# Quinol monooxygenase YgiN and an antibody Fv: reading the interface one variant at a time

The target is quinol monooxygenase YgiN, and the binder is an antibody Fv with a heavy-chain variable domain (HC) and a light-chain variable domain (LC), each numbered sequentially from its own first residue.

Target sequence: MTIIVAGKLLLKAGMREEFIEKSIPAILLARQNKACVDFSVSPDSVDANRVNIFEQWTTEEALTKFRDSGPESDTLSMVEVVDIKEFTL

Starting design, the first reference: VH: QVQLVQSGSELKKPGASVKVSCKASGYDFTDYYMNWVRQAPGQGLEWMGWILAGMDKPTYAQGFTGRFVFSLDTSVSTAYLQISSLKAEDTAVYYCARDRTSMVFFTTYSYGMGVWGQGTTVTVSS VL: DIQMTQSPSTLSASVGDRVTITCRASQSISTWLAWYQQKPGKAPKLLIYKAKFLESGVPSRFSGSGSGTEFTLTISSLQPDDFATYYCQQGYEEPLTFGQGTKLEIK

Here is the predicted structure of the unmutated complex.
Amino acid sequence: MTIIVAGKLLLKAGMREEFIEKSIPAILLARQNKACVDFSVSPDSVDANRVNIFEQWTTEEALTKFRDSGPESDTLSMVEVVDIKEFTL
Amino acid sequence: QVQLVQSGSELKKPGASVKVSCKASGYDFTDYYMNWVRQAPGQGLEWMGWILAGMDKPTYAQGFTGRFVFSLDTSVSTAYLQISSLKAEDTAVYYCARDRTSMVFFTTYSYGMGVWGQGTTVTVSS
Amino acid sequence: DIQMTQSPSTLSASVGDRVTITCRASQSISTWLAWYQQKPGKAPKLLIYKAKFLESGVPSRFSGSGSGTEFTLTISSLQPDDFATYYCQQGYEEPLTFGQGTKLEIK
């Protein structure tokens, strides 16, 4: 089973560098999980207020558990729009 | 222990206003959506909308976009539902309910409402 | 909006029976479905999330299945404590919507 989580976040002006920095603990934790094939939070090359999200998981159970117990983050206040979808392949 | 404790029942006349409080404890209040759910007497559950601290736009279901206002006071970890210009059809039990999954992972989906307040009965009669 | 339709509206059964409640979505919601139990005068209680995962503290006689548009809640051996109304709810897209409820009466 392959689960893809992909999309974008539109951030408040000037917040992108801080957002990515604060996301690093969650990225590192996800990448240590054997069911996580990849996890990334990347700046968009065109829109300075946009980050792109990509995750790939091998089981729904691992993704759900990660979301229940992942590291605390102080990033919600930086975000204006969330446009992230899940796909089961 | 995660808990949601709501303010007490209200008896109001048509045209009045009411503000229901929902005090949260035992978790990081700003990381989870707070839902509001209505249940009219003898009826099913009706989603009114949700609100998240740190994002400036609550979502209201259609039919709740006028007289119903969600707000938060993060300094006391409390969510509020304000209903203005009360009508007899607003008579219901109003619940606050926390969505199950932390929004630090920015999911656009709801896993369901894992923690519920005890409900606040609002009765509107002349 | 995604309409959720439960069947049956009322179900009578005896202690020990296997009970199945169904929920149909008006469009695919993948596996984004929750089940709730509500007893008179009480708040709803989450039983099942993501169609099949059991919430902590919920008895193992409860199970959920389905994906897309068709979902079931099953109680494998009905107990007296299971007398309640059951609701499904889709979490796929706003507005979140509930089924109309299924009242389970114990003979």

Structures and outcomes alike come from a structure prediction model; nobody has measured binding here.

## Two tyrosines of CDR-H3

What happens when HC Tyr109, late in CDR-H3, loses nearly all of its side chain through Tyr109→Ala? The variant is a poorer predicted binder, and the reference stays as it is. In the reference, Tyr109 lies against target Lys85 and Glu86 on an edge strand, and its side chain hydrogen-bonds to the backbone of Glu86. Ala109 is not placed with confidence. Alanine has neither the ring nor the hydroxyl needed for those contacts, which probably explains the loss.

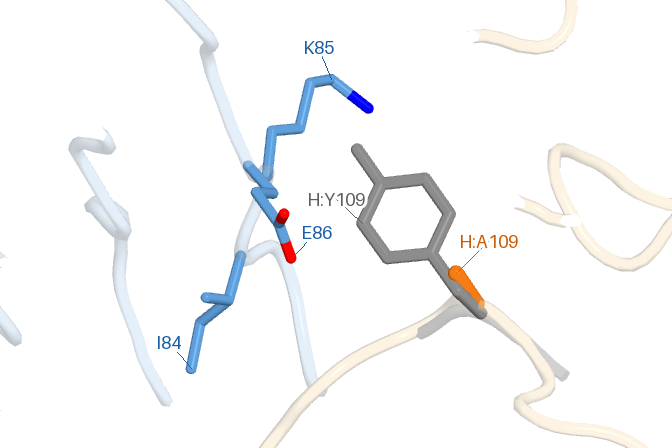
Close-up of HC Tyr109→Ala with target Ile84, Lys85 and Glu86; the old side chain is gray, the new one orange and the target's residues blue. Here and below, any dashes link polar atoms that lie close in one sampled model; the discussion ignores those that don't recur across predictions.

Two positions along, what does HC Tyr111→Phe do, a mutation that removes only a hydroxyl? It is predicted to be deleterious, so the reference is kept. Tyr111 both stacks against target Arg67, on a helix, and hydrogen-bonds to it. Phe111 keeps the packing but cannot make the hydrogen bond. The missing hydroxyl is the likely reason, since the ring contact survives.

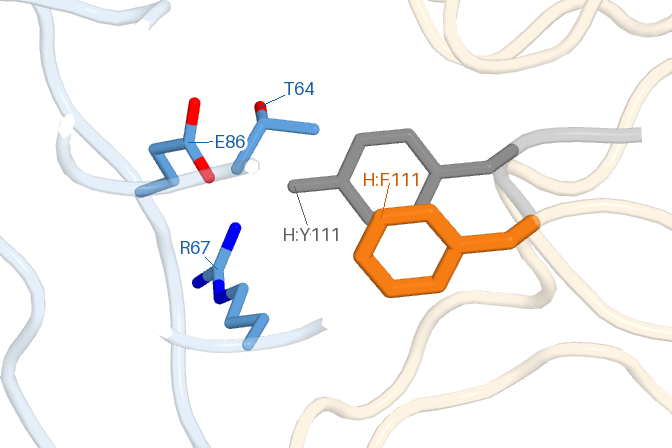
Close-up of HC Tyr111→Phe with target Thr64, Arg67 and Glu86.

## CDR-H1, CDR-L2 and the middle of CDR-H3

What if one mutation removes a negative charge and another removes a positive one: HC Asp28→Tyr in CDR-H1 plus LC Lys50→Ser in CDR-L2? Predicted binding is far weaker, and the reference does not change. Asp28 sits near target Glu72, an unfavorable pairing of like charges, while Lys50 forms a salt bridge with target Glu60. In the variant neither new residue has a reliable position. Serine cannot replace the lysine's charge, which may account for part of the drop, but the two mutations are not separated.

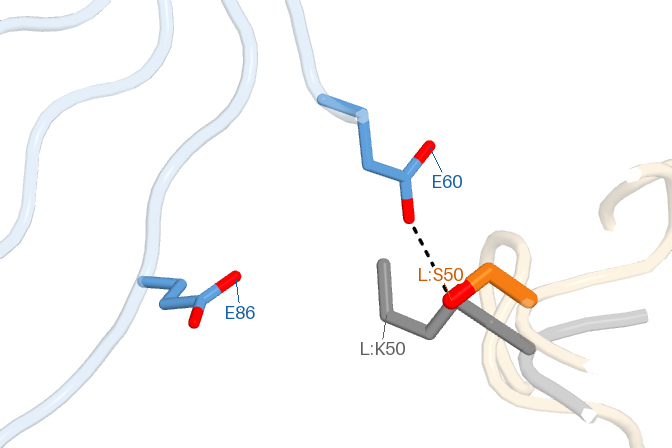
Close-up of LC Lys50→Ser with target Glu60 and Glu86.

How does the interface respond to HC Asp31→Glu in CDR-H1 plus HC Phe105→Ile in CDR-H3? This variant is a much poorer predicted binder and is set aside. Asp31 makes only slight contact with target Ser73 and Leu76, whereas Phe105 covers target Phe66, Arg67 and Gly70. The model is unsure where both replacements go. Isoleucine is smaller than phenylalanine and has no aromatic ring, a plausible reason for the loss, though the glutamate may contribute.

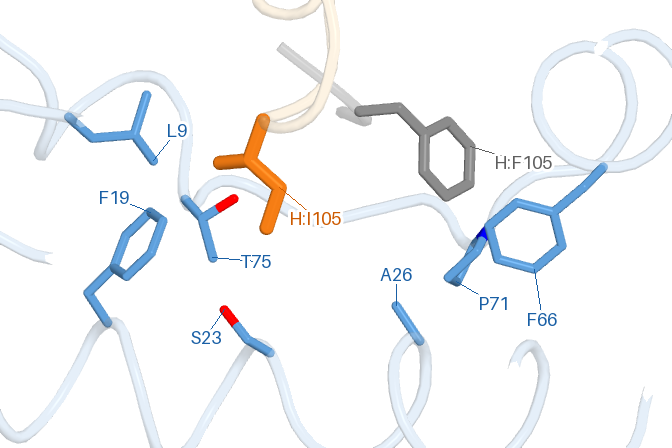
Close-up of HC Phe105→Ile with target Leu9, Phe19, Ser23, Ala26, Phe66, Pro71 and Thr75.

Can CDR-H3 take a larger side chain at one position and a different ring at another, through HC Thr108→Tyr plus HC Tyr111→His? The pair is predicted to be strongly deleterious, leaving the reference in place. Thr108 packs on target Val82 and hydrogen-bonds to the backbone of Ile84; Tyr111 holds Arg67 as before. Neither tyrosine nor histidine settles into a trustworthy position. Tyrosine may simply be too big for the spot threonine fills, but its share of the loss cannot be told from histidine's.

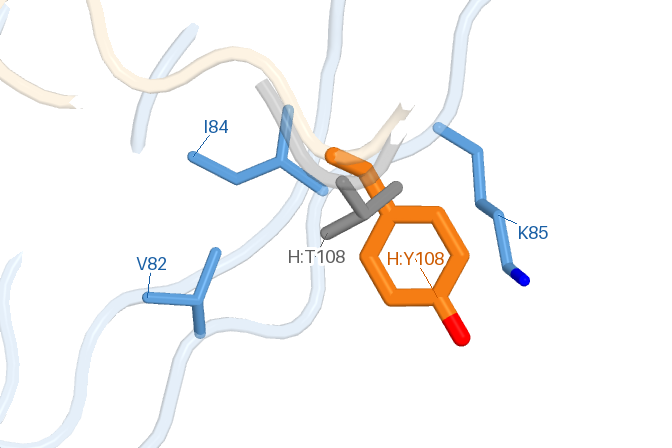
Close-up of HC Thr108→Tyr with target Val82, Ile84 and Lys85.

What do two asparagines do, HC Asp31→Asn in CDR-H1 plus HC Val104→Asn in CDR-H3? Together they are predicted to be beneficial, and this variant becomes the reference. Residue 31 still makes only slight contact, now with target Leu76 alone. Val104 rests on target Ser73; Asn104 instead touches Glu72 and hydrogen-bonds to the backbone of Pro71. Removing the negative charge at position 31 from the neighborhood of acidic Glu72 may help, but nothing here separates that effect from the change at position 104.

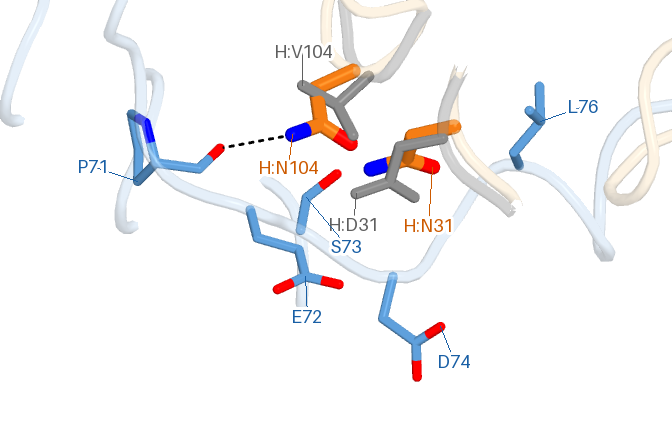
Close-up of HC Val104→Asn and HC Asp31→Asn with target Pro71, Glu72, Ser73, Asp74 and Leu76.

## The acidic helix, the hydrophobic patch and CDR-H1

What follows from HC Pro58→Gln in CDR-H2 plus LC Lys52→Arg in CDR-L2? Predicted binding is stronger, and both mutations are carried forward in a new reference. HC position 58 has no regular target contact before or after. At LC position 52, lysine forms a salt bridge with target Glu61, while arginine pairs with both Glu60 and Glu61. That wider reach across two acids is a reasonable explanation, although the arginine is not tested alone. Elsewhere, HC Asn104 gains a hydrogen bond to the backbone of Ser73, and HC Thr108 now packs on Asp83.

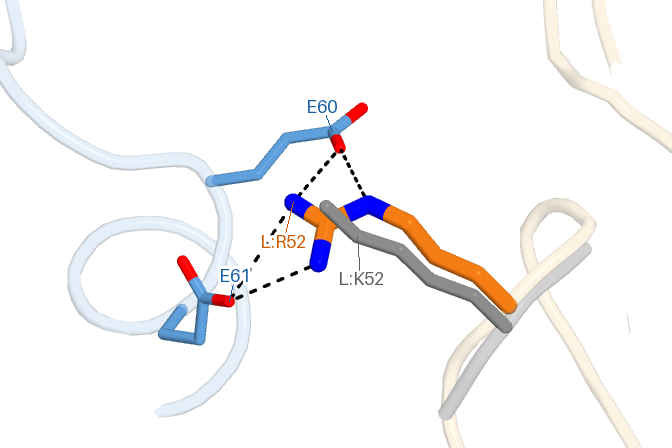
Close-up of LC Lys52→Arg with target Glu60 and Glu61.

What if CDR-H3 trades a charge for a ring and a ring for a smaller hydrophobe, with HC Arg100→Phe plus HC Phe106→Leu? The variant is a poorer predicted binder, so the reference holds. Arg100 forms a salt bridge with target Asp68, but Phe100 only grazes Asp68 and Thr64. Phe106 sits among target Leu9, Phe19, Thr75, Leu76, Val79 and Val82; Leu106 keeps four of these and loses Thr75 and Val79. The lost charge pair and the smaller hydrophobic side chain could each contribute, in proportions that stay unknown.

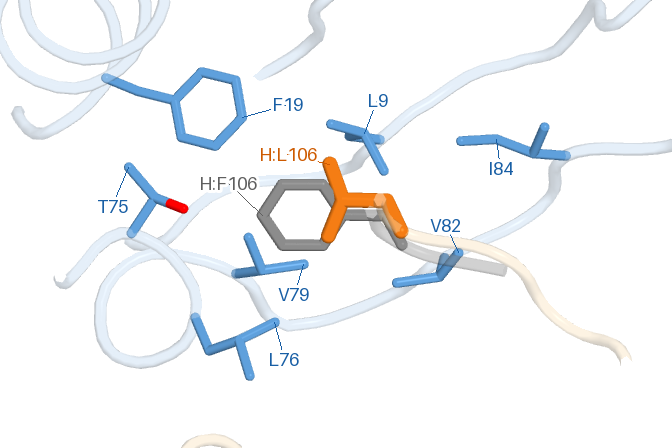
Close-up of HC Phe106→Leu with target Leu9, Phe19, Thr75, Leu76, Val79, Val82 and Ile84.

What does a single positive charge do in CDR-H1, at HC Tyr33→Lys? It is predicted to strengthen binding, and the variant becomes the reference. Neither Tyr33 nor Lys33 makes a regular target contact, so direct contacts do not explain the gain. HC Lys57 does pick up a hydrogen bond to the backbone of target Glu80. A longer-range attraction between the new lysine and this acid-rich target is possible, but remains a guess.

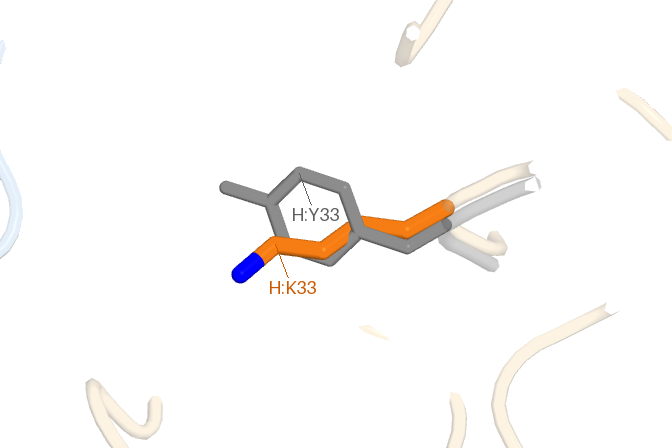
Close-up of HC Tyr33→Lys, where no target residue is close enough to be drawn.

## Along CDR-H3 and into the LC framework

How does CDR-H3 fare with HC Thr101→Arg plus HC Tyr109→Ser? Predicted binding is much weaker, and the reference is unchanged. Thr101 makes marginal contact with target Arg67 and Asp68, and Arg101 finds no lasting contact. Ser109 loses the packing on Lys85 and Glu86 and the hydrogen bond to the Glu86 backbone. New hydrogen bonds from HC Thr107 and Thr108 to the backbone of Ile84 do not rescue the variant. Serine is too small to replace tyrosine's ring, a likely part of the cause, since alanine at 109 is also predicted to be deleterious.

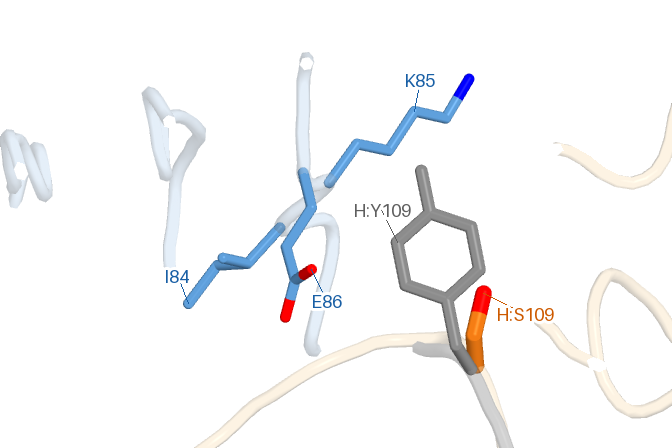
Close-up of HC Tyr109→Ser with target Ile84, Lys85 and Glu86.

Does adding a hydroxyl to the ring at position 105, by HC Phe105→Tyr, change anything? The mutation is predicted to be neutral, and the reference is retained. Tyr105 keeps Phe66, Arg67 and Gly70, and adds contact with target Ala26 and Pro71 as well as a hydrogen bond to the Pro71 backbone. The contacts alone would suggest a gain, and they do not explain why none appears. The aromatic ring is common to both residues, which fits the unchanged result.

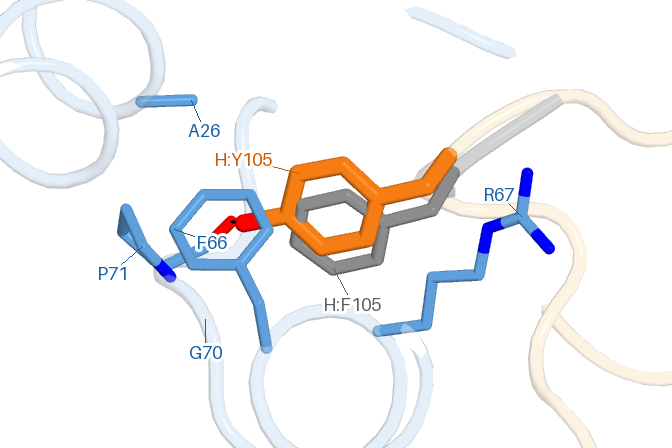
Close-up of HC Phe105→Tyr with target Ala26, Phe66, Arg67, Gly70 and Pro71.

What about swapping one small polar residue for another, HC Thr108→Asn? Predicted binding is essentially unchanged, so the reference stays. Threonine hydrogen-bonds to the backbone of target Ile84 and packs on Val82. Asparagine does both and adds a hydrogen bond to the Val82 backbone. The two are similar in size and polarity, which probably makes them interchangeable here.

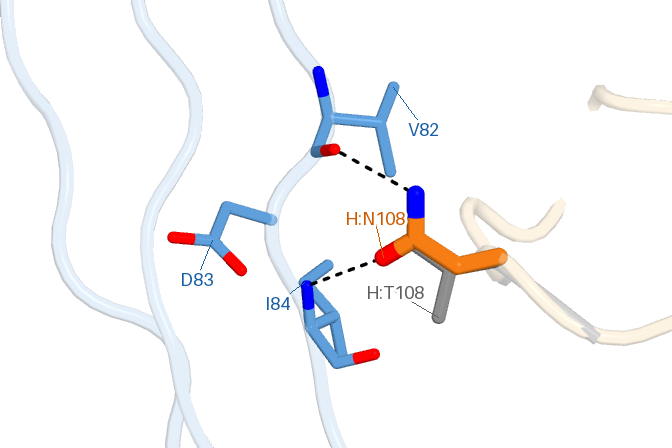
Close-up of HC Thr108→Asn with target Val82, Asp83 and Ile84.

What results from HC Thr101→Arg when it is joined by LC Tyr49→His, a framework mutation beside CDR-L2? This variant is predicted to weaken binding, and the reference is kept. Arg101 now forms a salt bridge with target Asp68, yet it also crowds Arg67, which carries the same charge. LC Tyr49 packs on target Thr64, a contact that histidine hardly keeps. HC Tyr111 loses its hold on Arg67 altogether. The competing positive charge near Arg67 is one possible reason, with the histidine's part unresolved.

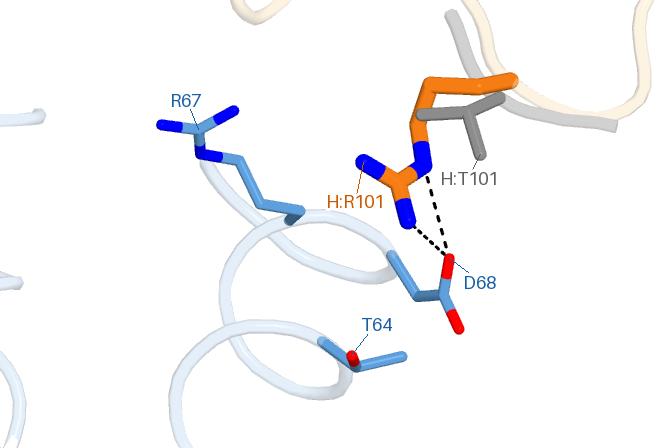
Close-up of HC Thr101→Arg with target Thr64, Arg67 and Asp68.

## The HC loops and the charged contacts

What is the effect of HC Asn31→Gln in CDR-H1 plus HC Lys57→Ser in CDR-H2? The combination is predicted to be neutral, and the reference remains. Asn31 only skims target Glu72 and Leu76, whereas Gln31 packs on Leu76. Ser57 gives up lysine's hydrogen bond to the Glu80 backbone. A small gain may offset a small loss, or neither contact may matter much; the pair cannot say which.

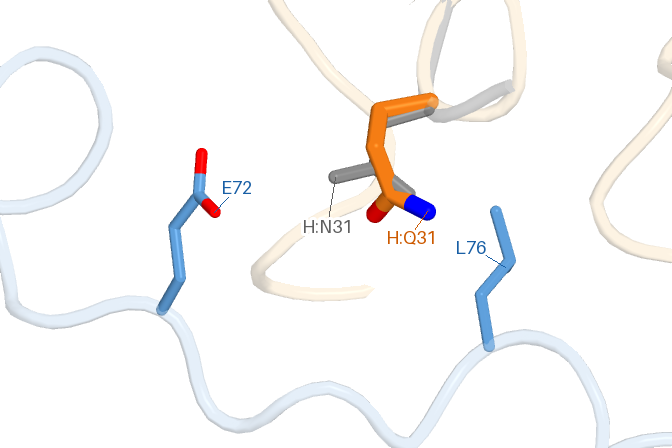
Close-up of HC Asn31→Gln with target Glu72 and Leu76.

Can the hydrophobic patch take a charge, in HC Phe106→Arg plus HC Tyr111→Trp? The variant is a far poorer predicted binder and is not adopted. Arg106 still touches target Leu9, Phe19 and Val82 and hydrogen-bonds to Thr75, but loses Leu76 and Val79. Trp111 moves from Arg67 to Thr64, and LC Thr31 loses its hydrogen bond to Glu60. A positive charge among hydrophobic side chains is a likely penalty, though the tryptophan may add its own.

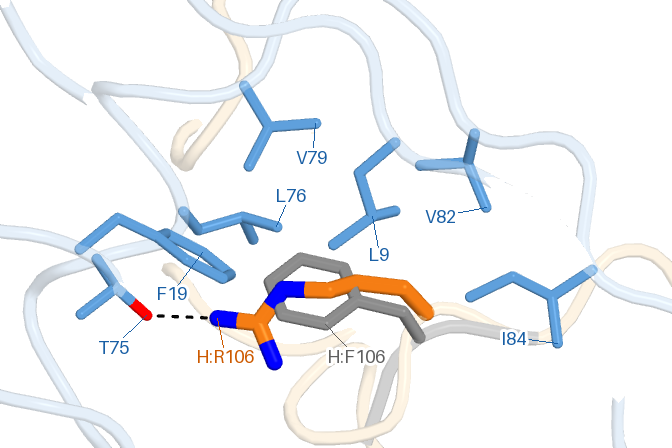
Close-up of HC Phe106→Arg with target Leu9, Phe19, Thr75, Leu76, Val79, Val82 and Ile84.

What if HC Gly54→Ala in CDR-H2 is combined with HC Asn104→Ile in CDR-H3? Together they are predicted to be neutral, with no change of reference. Gly54 shares a backbone-to-backbone hydrogen bond with target Ser77; Ala54 packs on Leu76 instead. Asn104 touches Glu72, while Ile104 packs on Pro71 and Ser73. One set of contacts appears to replace another, so a polar side chain at 104 does not look essential.

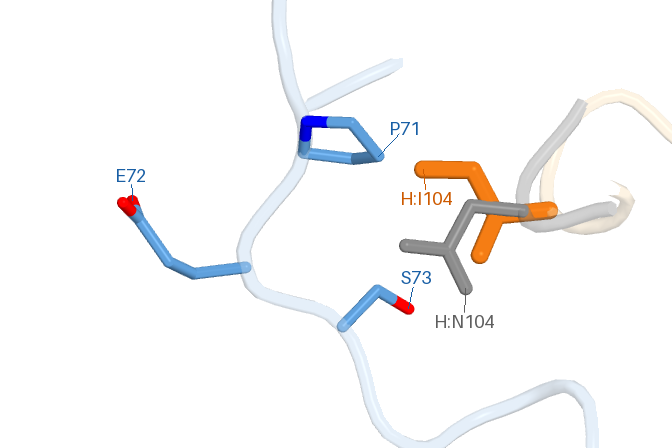
Close-up of HC Asn104→Ile with target Pro71, Glu72 and Ser73.

What happens when two arginines go, through HC Arg100→Tyr plus LC Arg52→Lys? Predicted binding is much weaker, and the reference stands. Tyr100 barely reaches target Asp68, with which Arg100 forms a salt bridge. Lys52 keeps its charge but makes only faint contact with Glu60 and Glu61, and LC Thr31 again loses its hydrogen bond to Glu60. Weaker charge pairing on the helix is the likely theme, but the blame cannot be divided between the chains.

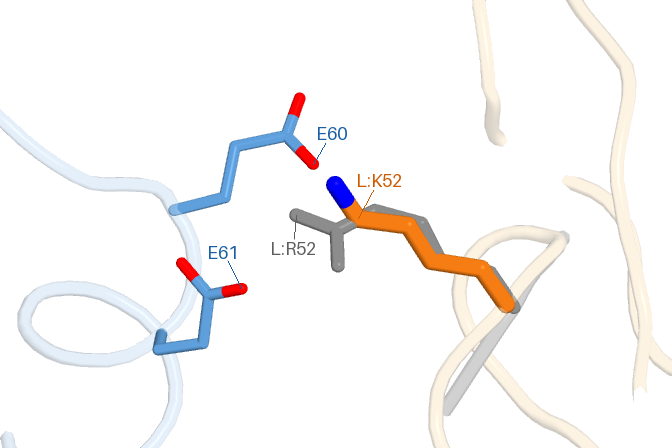
Close-up of LC Arg52→Lys with target Glu60 and Glu61.

## The best predicted design

The last reference, set by HC Tyr33→Lys, is the best design overall. It also carries HC Asp31→Asn, HC Pro58→Gln, HC Val104→Asn and LC Lys52→Arg, and it is a far better predicted binder than the starting design.

Final design: VH: QVQLVQSGSELKKPGASVKVSCKASGYDFTNYKMNWVRQAPGQGLEWMGWILAGMDKQTYAQGFTGRFVFSLDTSVSTAYLQISSLKAEDTAVYYCARDRTSMNFFTTYSYGMGVWGQGTTVTVSS VL: DIQMTQSPSTLSASVGDRVTITCRASQSISTWLAWYQQKPGKAPKLLIYKARFLESGVPSRFSGSGSGTEFTLTISSLQPDDFATYYCQQGYEEPLTFGQGTKLEIK

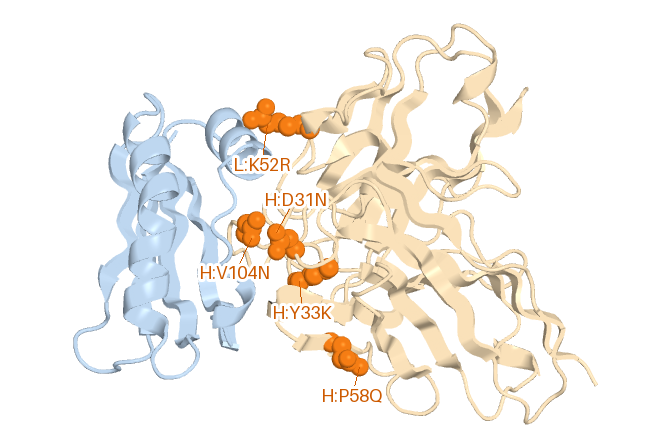
The whole final complex, with the target pale blue, the binder pale orange and the side chains that differ from the start shown as orange spheres.

## What this target wants from a binder

The predictions favor a CDR-H3 with distinct jobs along its length. HC 109 and 111 are best left as tyrosine: for each, a single mutation is enough to weaken predicted binding, and at 111 the hydroxyl itself seems to count. HC 105 wants an aromatic ring, with phenylalanine and tyrosine equivalent. HC 106 seems to need a large hydrophobic side chain for the patch around Leu9, Phe19 and Val82; leucine and arginine both appear in poorer variants, though never alone. HC 108 suits a small polar residue, either threonine or asparagine.

Charge matters on the target's acidic helix. Arginine at HC 100 faces Asp68, and basic residues at LC 50 and 52 face Glu60 and Glu61, with arginine apparently preferred at 52. These lessons rest on paired mutations, so they are likely rather than settled. Lysine at HC 33 helps on its own, for reasons the contacts do not show.

Other positions are more forgiving. HC 31 appears to favor an uncharged polar residue over an acidic one, and HC 104 accepts asparagine or isoleucine. The predictions advise against trimming the CDR-H3 tyrosines, placing a charge in the hydrophobic patch, or giving up positive charge opposite the glutamates. Arginine at HC 101, near Arg67, also looks unwise, although both variants that carry it contain a second mutation.